# Fitting a nanobody to a DUF4878 domain protein

A surface that mixes nonpolar and charged side chains poses a chemical problem: a binder must cover the oily groups without stripping water from charges it cannot pair. This site on a DUF4878 domain-containing protein from Gammaproteobacteria is such a surface, with phenylalanine, methionine and lysine on its helices and aspartates in nearby loops.

Target sequence: MKKIGFILLCVILTACSGKPSERLIKQLVSDAILSDGGAETYRITAFEKTNGLAKNEQTYIADVRYELTFKQSFEALSEQMIDTPSDSPFETIGSGFKLMTMRMQYGDFKAGDSITKEDRVQLIKTEQGWRLDDYQ

Starting nanobody sequence: EVQLVESGGGLVQPGGSLRLSCAASGRTRSIGHMGWFRQAPGQEREFVALIKWGEGKTDYSDSAKGRFTISRDNAKNTVYLQMNSLKPEDTGVYFCAANIRYGPLNPYWGQGTQVTVSS

Backbone model:
């Protein structure tokens, strides 16, 4: 009988009592960064957890560092978002908000540019597993 | 989710000043950015000012630069828009907007507060 099933049981036990793995932190942070049009704008070219702190059984704080490499310029993205038809006035207004937040965070980027970001993230343990929370 | 309540609108003469407030409640530890947009009758809603919550970095539309100042009070989860040298063109409903960090970039919106600049 192969020992792989026993390894899976150990993973289950870790999820019940452990801290979030670096792999899970990378997955959660990457999914959030790439969501809502992020993956069309950039890719993550490096990711590292640089520090961590378990505040308690349900709360974990991680310092992360990652690189974003832009697939297109801010100007091109702006034209694409503005030119896309929308059935909702809130979606059109939301595009302006998104563009302004991207410009504030990343500047007037060009395709092929890379930037390094350092963030502190908080994770909370829920009935559905670890999830990102916010930080101040 | 985040709830936003604007206040401070009113009637003012050209050249006057108003201070708008937007109080955030709910999942306020999650706020990434807050900002102000405005809508005049028959016009599209337009950007006025934006602030990144944690760092306090600001940005302004061309029409707002030099006249308007966005600021925040982290303890009260409140953003302000100080509007000076008001012009009739500034008339409209002012909406507060916020997004959450590491989530959908689509903003939450307040109900708006009316600003009327009448000569």
């Amino acid at each position: 009988m192969k020992k792989i099933g026993f390894i899976l049981l150990c993973v289950i036990l870790t999820a019940c009592s452990g801290k979030p793995s670096e792999r899970l932190i990378k997955q959660l942070v990457s999914d959030a960064i790439l969501s809502d049009g992020g993956a069309e704008t950039y890719r993550i070219t490096a990711f590292e957890k640089t520090n961590g702190l378990a505040k308690n059984e349900q709360t974990y704080i991680a310092d992360v560092r990652y690189e974003l490499t832009f697939k297109q310029s801010f100007e091109a993205l702006s034209e694409q978002m503005i030119d896309t038809p929308s059935d909702s006035p809130f979606e059109t207004i939301g595009s302006g908000f998104k563009l302004m937040t991207m410009r504030m965070q990343y500047g007037d980027f060009k395709a092929g540019d890379s930037i390094t970001k350092e963030d502190r993230v908080q994770l909370i343990k829920t009935e559905q597993g670890w999830r990102l929370d916010d930080y101040q | 989710e985040v709830q936003l309540v604007e206040s401070g609108g009113g009637l003012v003469q050209p050249g006057g000043s108003l201070r708008l407030s937007c109080a955030a409640s709910g999942r306020t530890r999650s706020i990434g950015h807050m900002g102000w947009f405005r809508q005049a009758p028959g016009q599209e809603r337009e950007f006025v000012a934006l602030i990144k919550w944690g760092e306090g970095k600001t940005d302004y539309s061309d029409s707002a630069k030099g006249r308007f100042t966005i600021s925040r009070d982290n303890a009260k989860n409140t953003v302000y828009l100080q509007m000076n040298s008001l012009k009739p063109e500034d008339t409209g409903v002012y909406f507060c907007a916020a997004n959450i960090r590491y989530g959908p970039l689509n903003p939450y919106w307040g109900q708006g507060t009316q600003v009327t600049v009448s000569s």

All structures and changes in binding here come from computation, not experiment. Numbering is sequential along each chain rather than by an antibody scheme, and residues belong to the binder unless labelled as the target's. Each round mutates the reference, the best design so far, and is compared with it.

Round 1. The prediction for G35V is a probable loss in affinity. G35, in CDR1, only grazes target F97, and with valine there the complex cannot be modelled reliably. A branched side chain may not fit beside the aromatic ring.

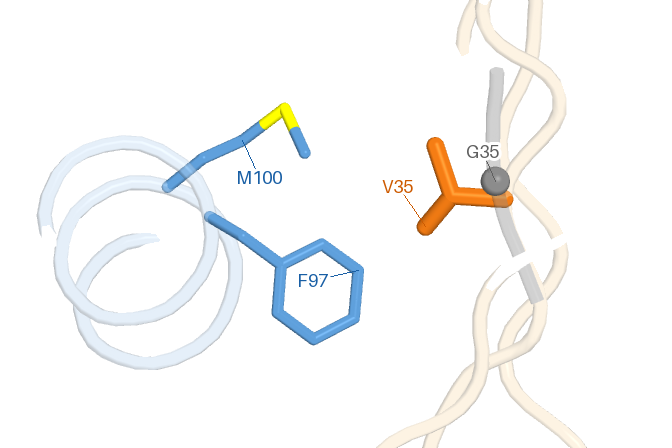
G35V near target F97 and M100, with the old side chain in gray, the new one in orange and target residues in blue. Each close-up shows one of several predicted models, with close polar atoms joined by dashes; only those that persist from model to model count as bonds in the text.

Round 2. N106Y appears to have no effect on predicted binding. In CDR3, N106 hydrogen-bonds to target K98, whereas tyrosine finds no lasting partner. New hydrogen bonds from T28 and R29 to the target's C-terminal loop may offset the loss.

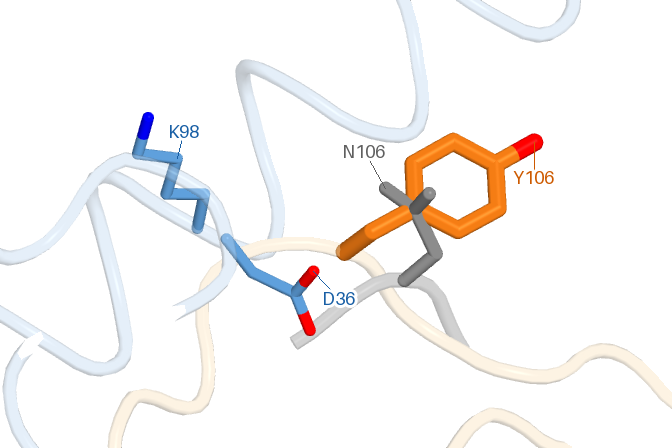
N106Y with target D36 and K98.

Round 3. R101D leaves modelled binding about unchanged. This CDR3 arginine scarcely reaches target D119, and aspartate puts a like charge close to it. The repulsion may be weak, or balanced by a new contact between R29 and target Q122.

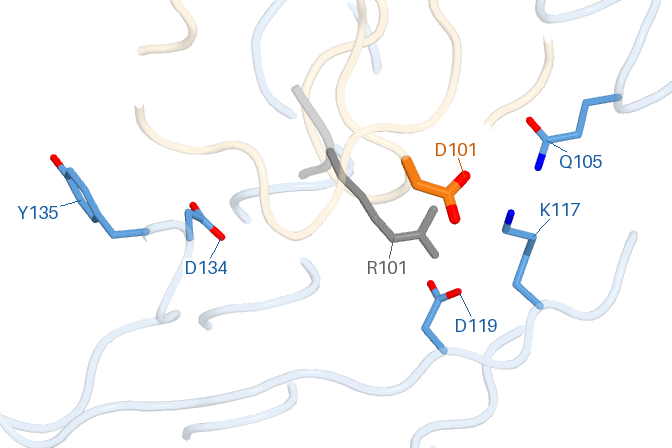
R101D with target Q105, K117 and D119.

Round 4. Set against the reference, L105P is predicted to be equivalent. L105, in CDR3, rests on target K98 and makes a backbone hydrogen bond to target D36. Proline, which has no amide hydrogen, loses that bond but touches target K98, T101 and M102, apparently an even trade.

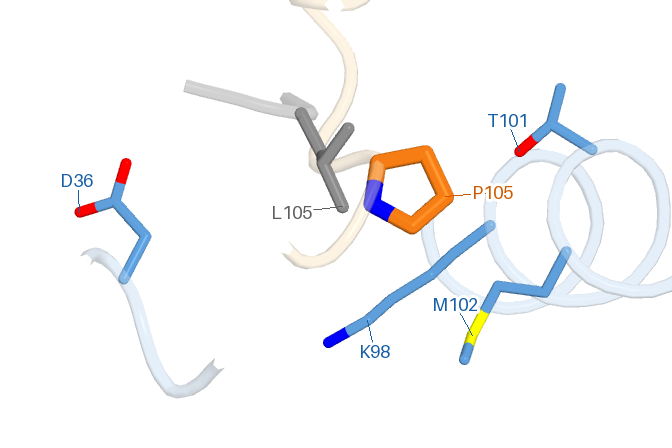
L105P with target D36, K98, T101 and M102.

Round 5. N99L may make the binder less potent, according to the prediction. N99, in CDR3, lies against target F97, while the leucine variant has no dependable pose to explain its result. A nonpolar neighbor evidently does not guarantee that a nonpolar replacement will suit.

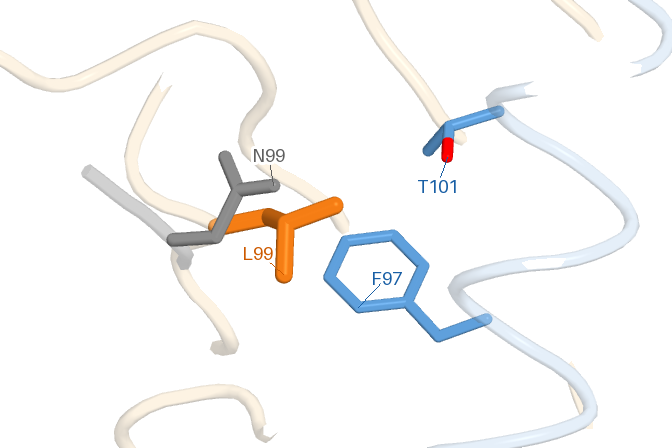
N99L with target F97 and T101.

Round 6. If L50F+N106Y is applied, binding is expected to go down. L50, in CDR2, nestles among target F97, M100, T101 and M104, and N106 bonds to target K98. The variant cannot be placed with confidence. Since N106Y alone is neutral, suspicion falls on the bulkier phenylalanine.

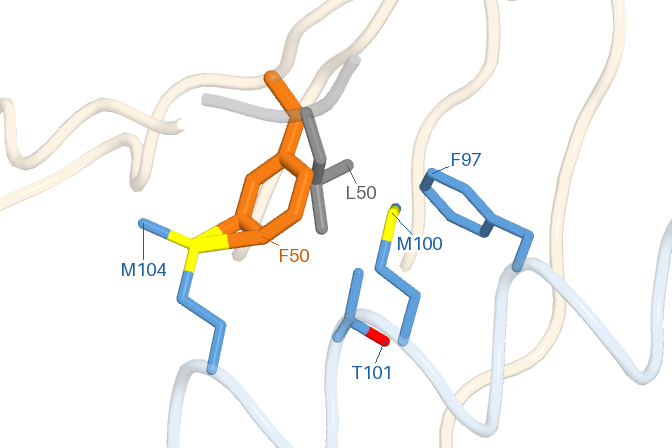
L50F with target F97, M100, T101 and M104.

Round 7. For M34V+P104L, the prediction is a probable gain in affinity, and this variant becomes the reference. Position 34 makes no steady target contact before or after. In CDR3, P104 only brushes target D36, whereas L104 packs against target G37, G38, T41 and M102, and its backbone hydrogen-bonds to target D36 and K98. R29 also gains contacts with target Q122 and D134. Leucine offers both nonpolar reach and a free backbone amide, a plausible cause, but neither mutation is tested alone.

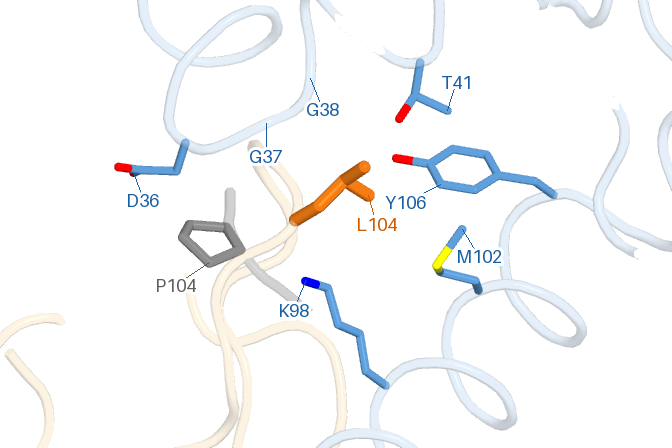
P104L with target D36, G37, G38, T41, K98 and M102, the old binder laid onto the new pose.

Round 8. R29S appears to impair predicted binding severely. In CDR1, R29 forms a salt bridge with target D133, bonds to the backbone of target D134 and Y135, and lies along target Q122 and Q136. Serine keeps only a faint touch on target D134, suggesting that this acidic loop needs arginine's length and charge.

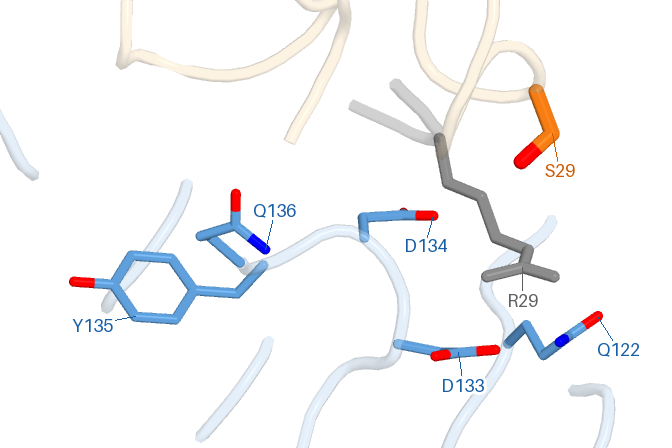
R29S with target Q122, D133, D134, Y135 and Q136.

Round 9. R27D weakens modelled binding. R27 packs against target D134 and Y135 and forms a salt bridge with the former. Aspartate still touches target D134 but cannot pair with its charge, and R29 loses contacts too. Both losses probably contribute.

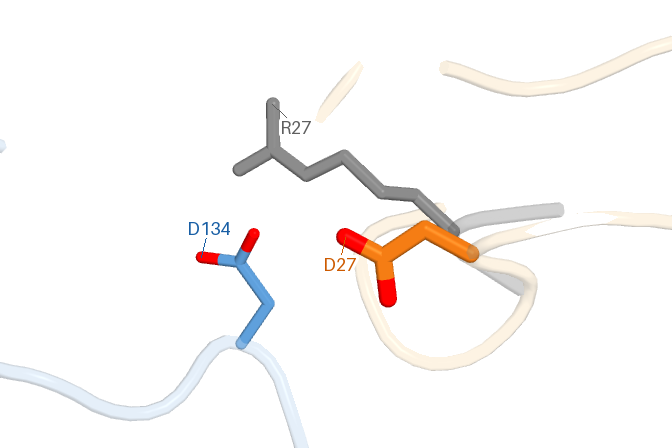
R27D with target D134, the old binder laid onto the new pose.

Round 10. Compared with the reference, Y102M is predicted to bind worse. Y102, in CDR3, covers target A32 and I33 and hydrogen-bonds to target D119. Methionine keeps the packing and adds target V121, but that bond disappears, as does the backbone bond from L104 to target D36. Extra nonpolar contact seems a poor substitute.

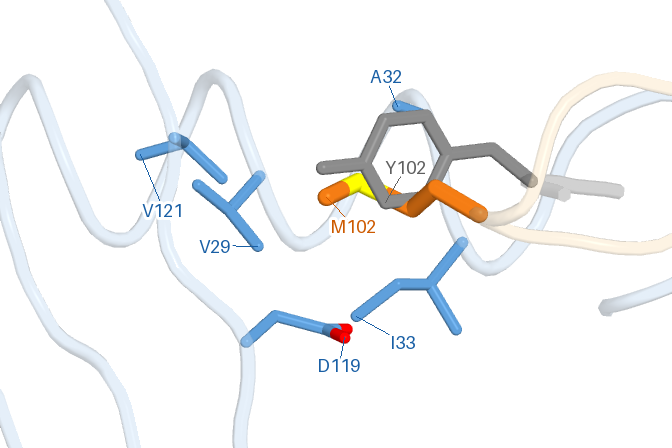
Y102M with target A32, I33, D119 and V121.

Round 11. R27S+K52I may leave the binder less potent, as computed. Serine gives up the salt bridge to target D134, and R29 loses backbone bonds nearby. In CDR2, isoleucine replaces a lysine close to the like charge of target K117 and settles on target M104. That exchange looks favorable, so by analogy with round 9 the likelier culprit is R27S, though the pair does not isolate it.

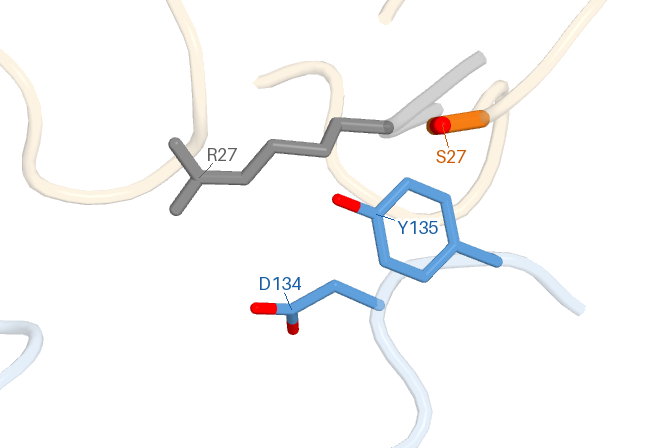
R27S with target D134 and Y135.

Round 12. With G103K applied, binding is expected to fall sharply. G103, in CDR3, skims target A32, I33, S35, D36 and Y42. Lysine gains no firm contact, and R29 loses part of its hold on the target. The loop may need glycine's small size or backbone freedom.

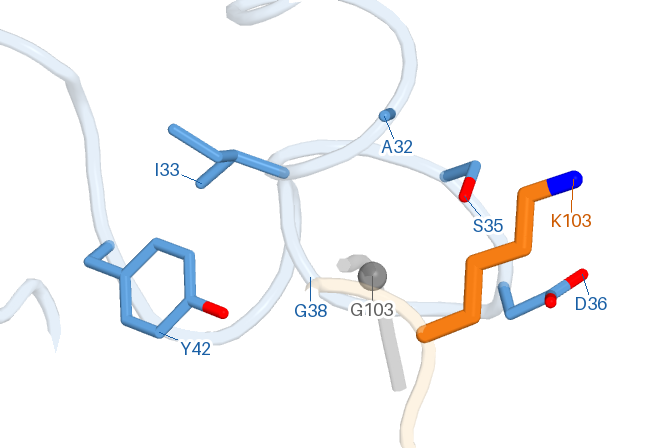
G103K with target A32, I33, S35, D36 and Y42.

Round 13. H33S probably brings a gain in predicted affinity, and it joins the reference. In CDR1, H33 leans on target T101 and M104, whereas serine hydrogen-bonds to target T101. The smaller residue may let its neighbors settle closer, since K52 now reaches target M104, and N99 and I100 engage target K98.

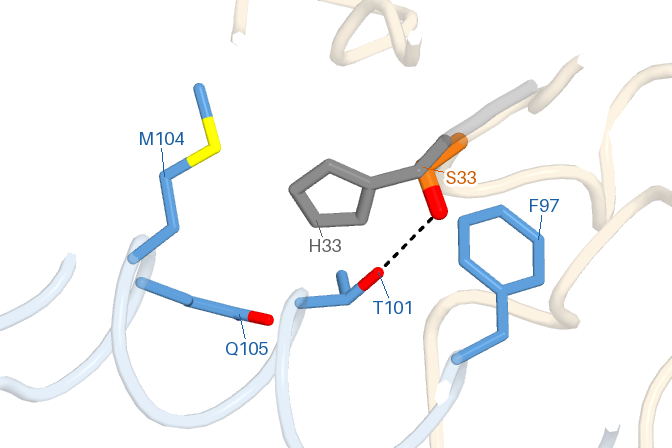
H33S with target F97, T101, M104 and Q105.

Round 14. G103K+L105N appears to impair computed binding greatly. In the reference, the G103 backbone bonds to target K98, and L105 rests on target D36. The variant yields no trustworthy pose. Round 12 suggests that G103K could suffice for the loss, leaving the effect of L105N unknown.

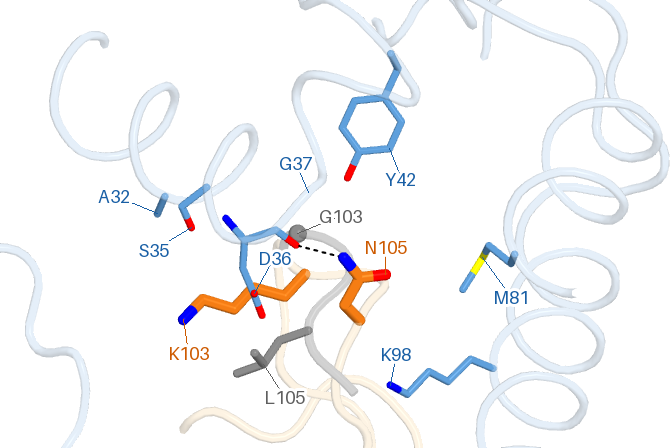
G103K+L105N with target S35, D36, Y42 and K98.

Round 15. K52L greatly strengthens predicted binding and is carried into the reference. Lysine touches target M104, while leucine packs against both target M104 and Q105. It probably covers this part of the helix without the cost of partly burying a charge. The gain comes even though R101 loses a salt bridge to target D119.

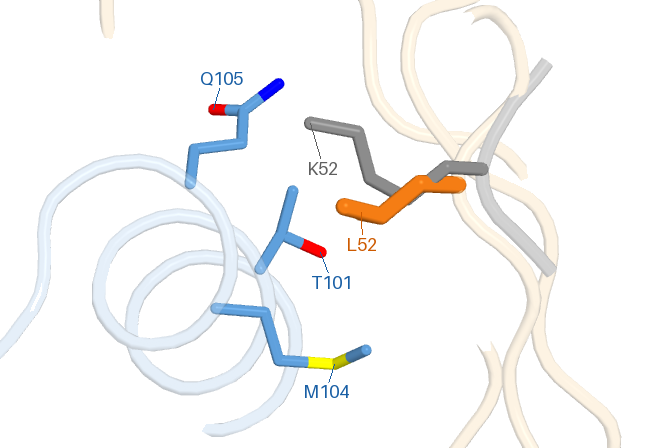
K52L with target T101, M104 and Q105.

Round 16. Judged against the reference, G35L has far worse predicted binding. Glycine grazes target F97, and leucine makes only glancing contact with target F97, M100 and T101. Meanwhile, L50 comes off target F97 and F37 comes off target I93. Together with round 1, this suggests that bulk here disrupts the surrounding packing.

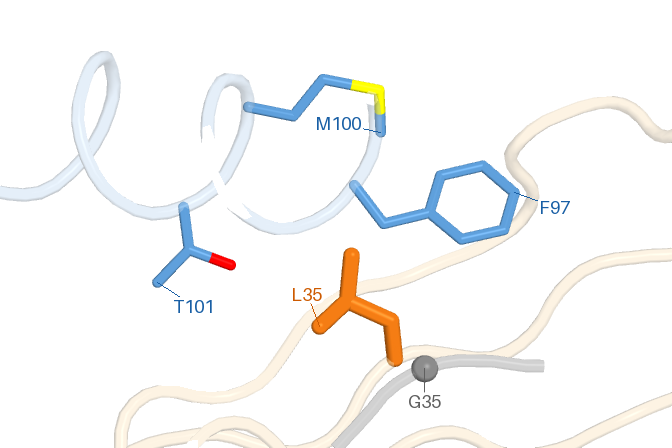
G35L with target F97, M100 and T101.

Round 17. If R101D+Y102H is applied, binding is expected to drop. Position 101 trades a hydrogen bond to the backbone of target R120 for one to target Q105 and a salt bridge with target K117. Histidine stays on target I33 and bonds to target Y66, but loses target A32 and D119. T28 and R29 also lose their backbone bonds to target D134. The new pairings seem not to repay these losses, and neither mutation can be blamed alone.

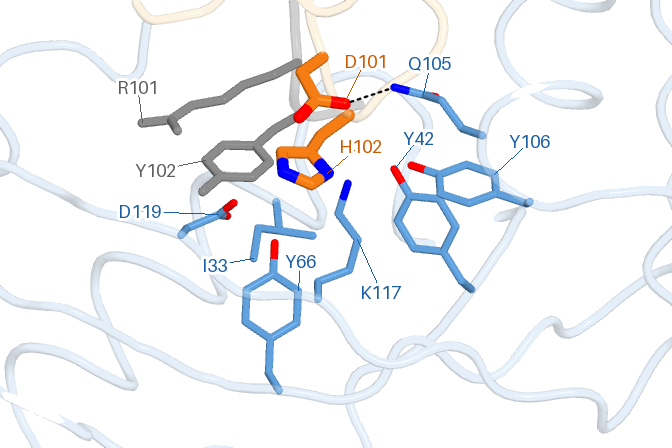
R101D+Y102H with target I33, Y66, Q105, K117 and D119.

The best design overall is the reference from round 15, H33S+M34V+K52L+P104L. It is predicted to bind far better than the starting nanobody, and its interface is modelled with confidence.

Final sequence: EVQLVESGGGLVQPGGSLRLSCAASGRTRSIGSVGWFRQAPGQEREFVALILWGEGKTDYSDSAKGRFTISRDNAKNTVYLQMNSLKPEDTGVYFCAANIRYGLLNPYWGQGTQVTVSS

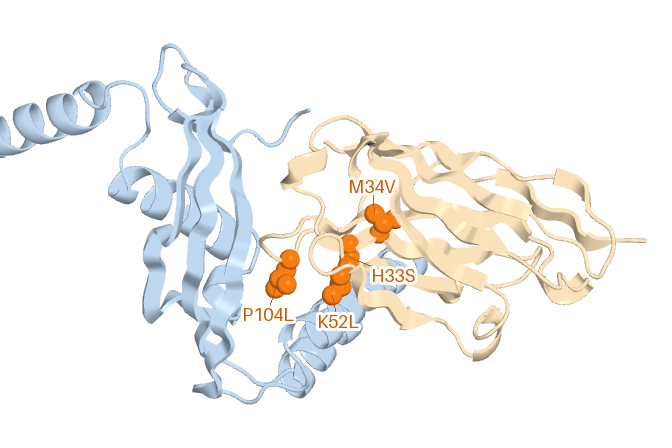
The final complex, with the target in pale blue, the binder in pale orange and side chains that differ from the start as orange spheres.

The predictions favor a close nonpolar fit along the target's helical face from F90 to M104. Framework residues F37, F47 and W109 supply it, together with L50, P107 and leucine rather than lysine at 52. Small residues suit the positions beside them: glycine at 35, and serine at 33 to bond with target T101.

Around that face, the predictions favor arginines at 27 and 29 for target D134 and D133, and tyrosine at 102 to combine packing with a hydrogen bond to target D119. They also favor glycine at 103 and, tested only alongside V34, leucine at 104. They disfavor added bulk at 35 or 103 and probably at 50, leucine at 99, and the removal of either CDR1 arginine.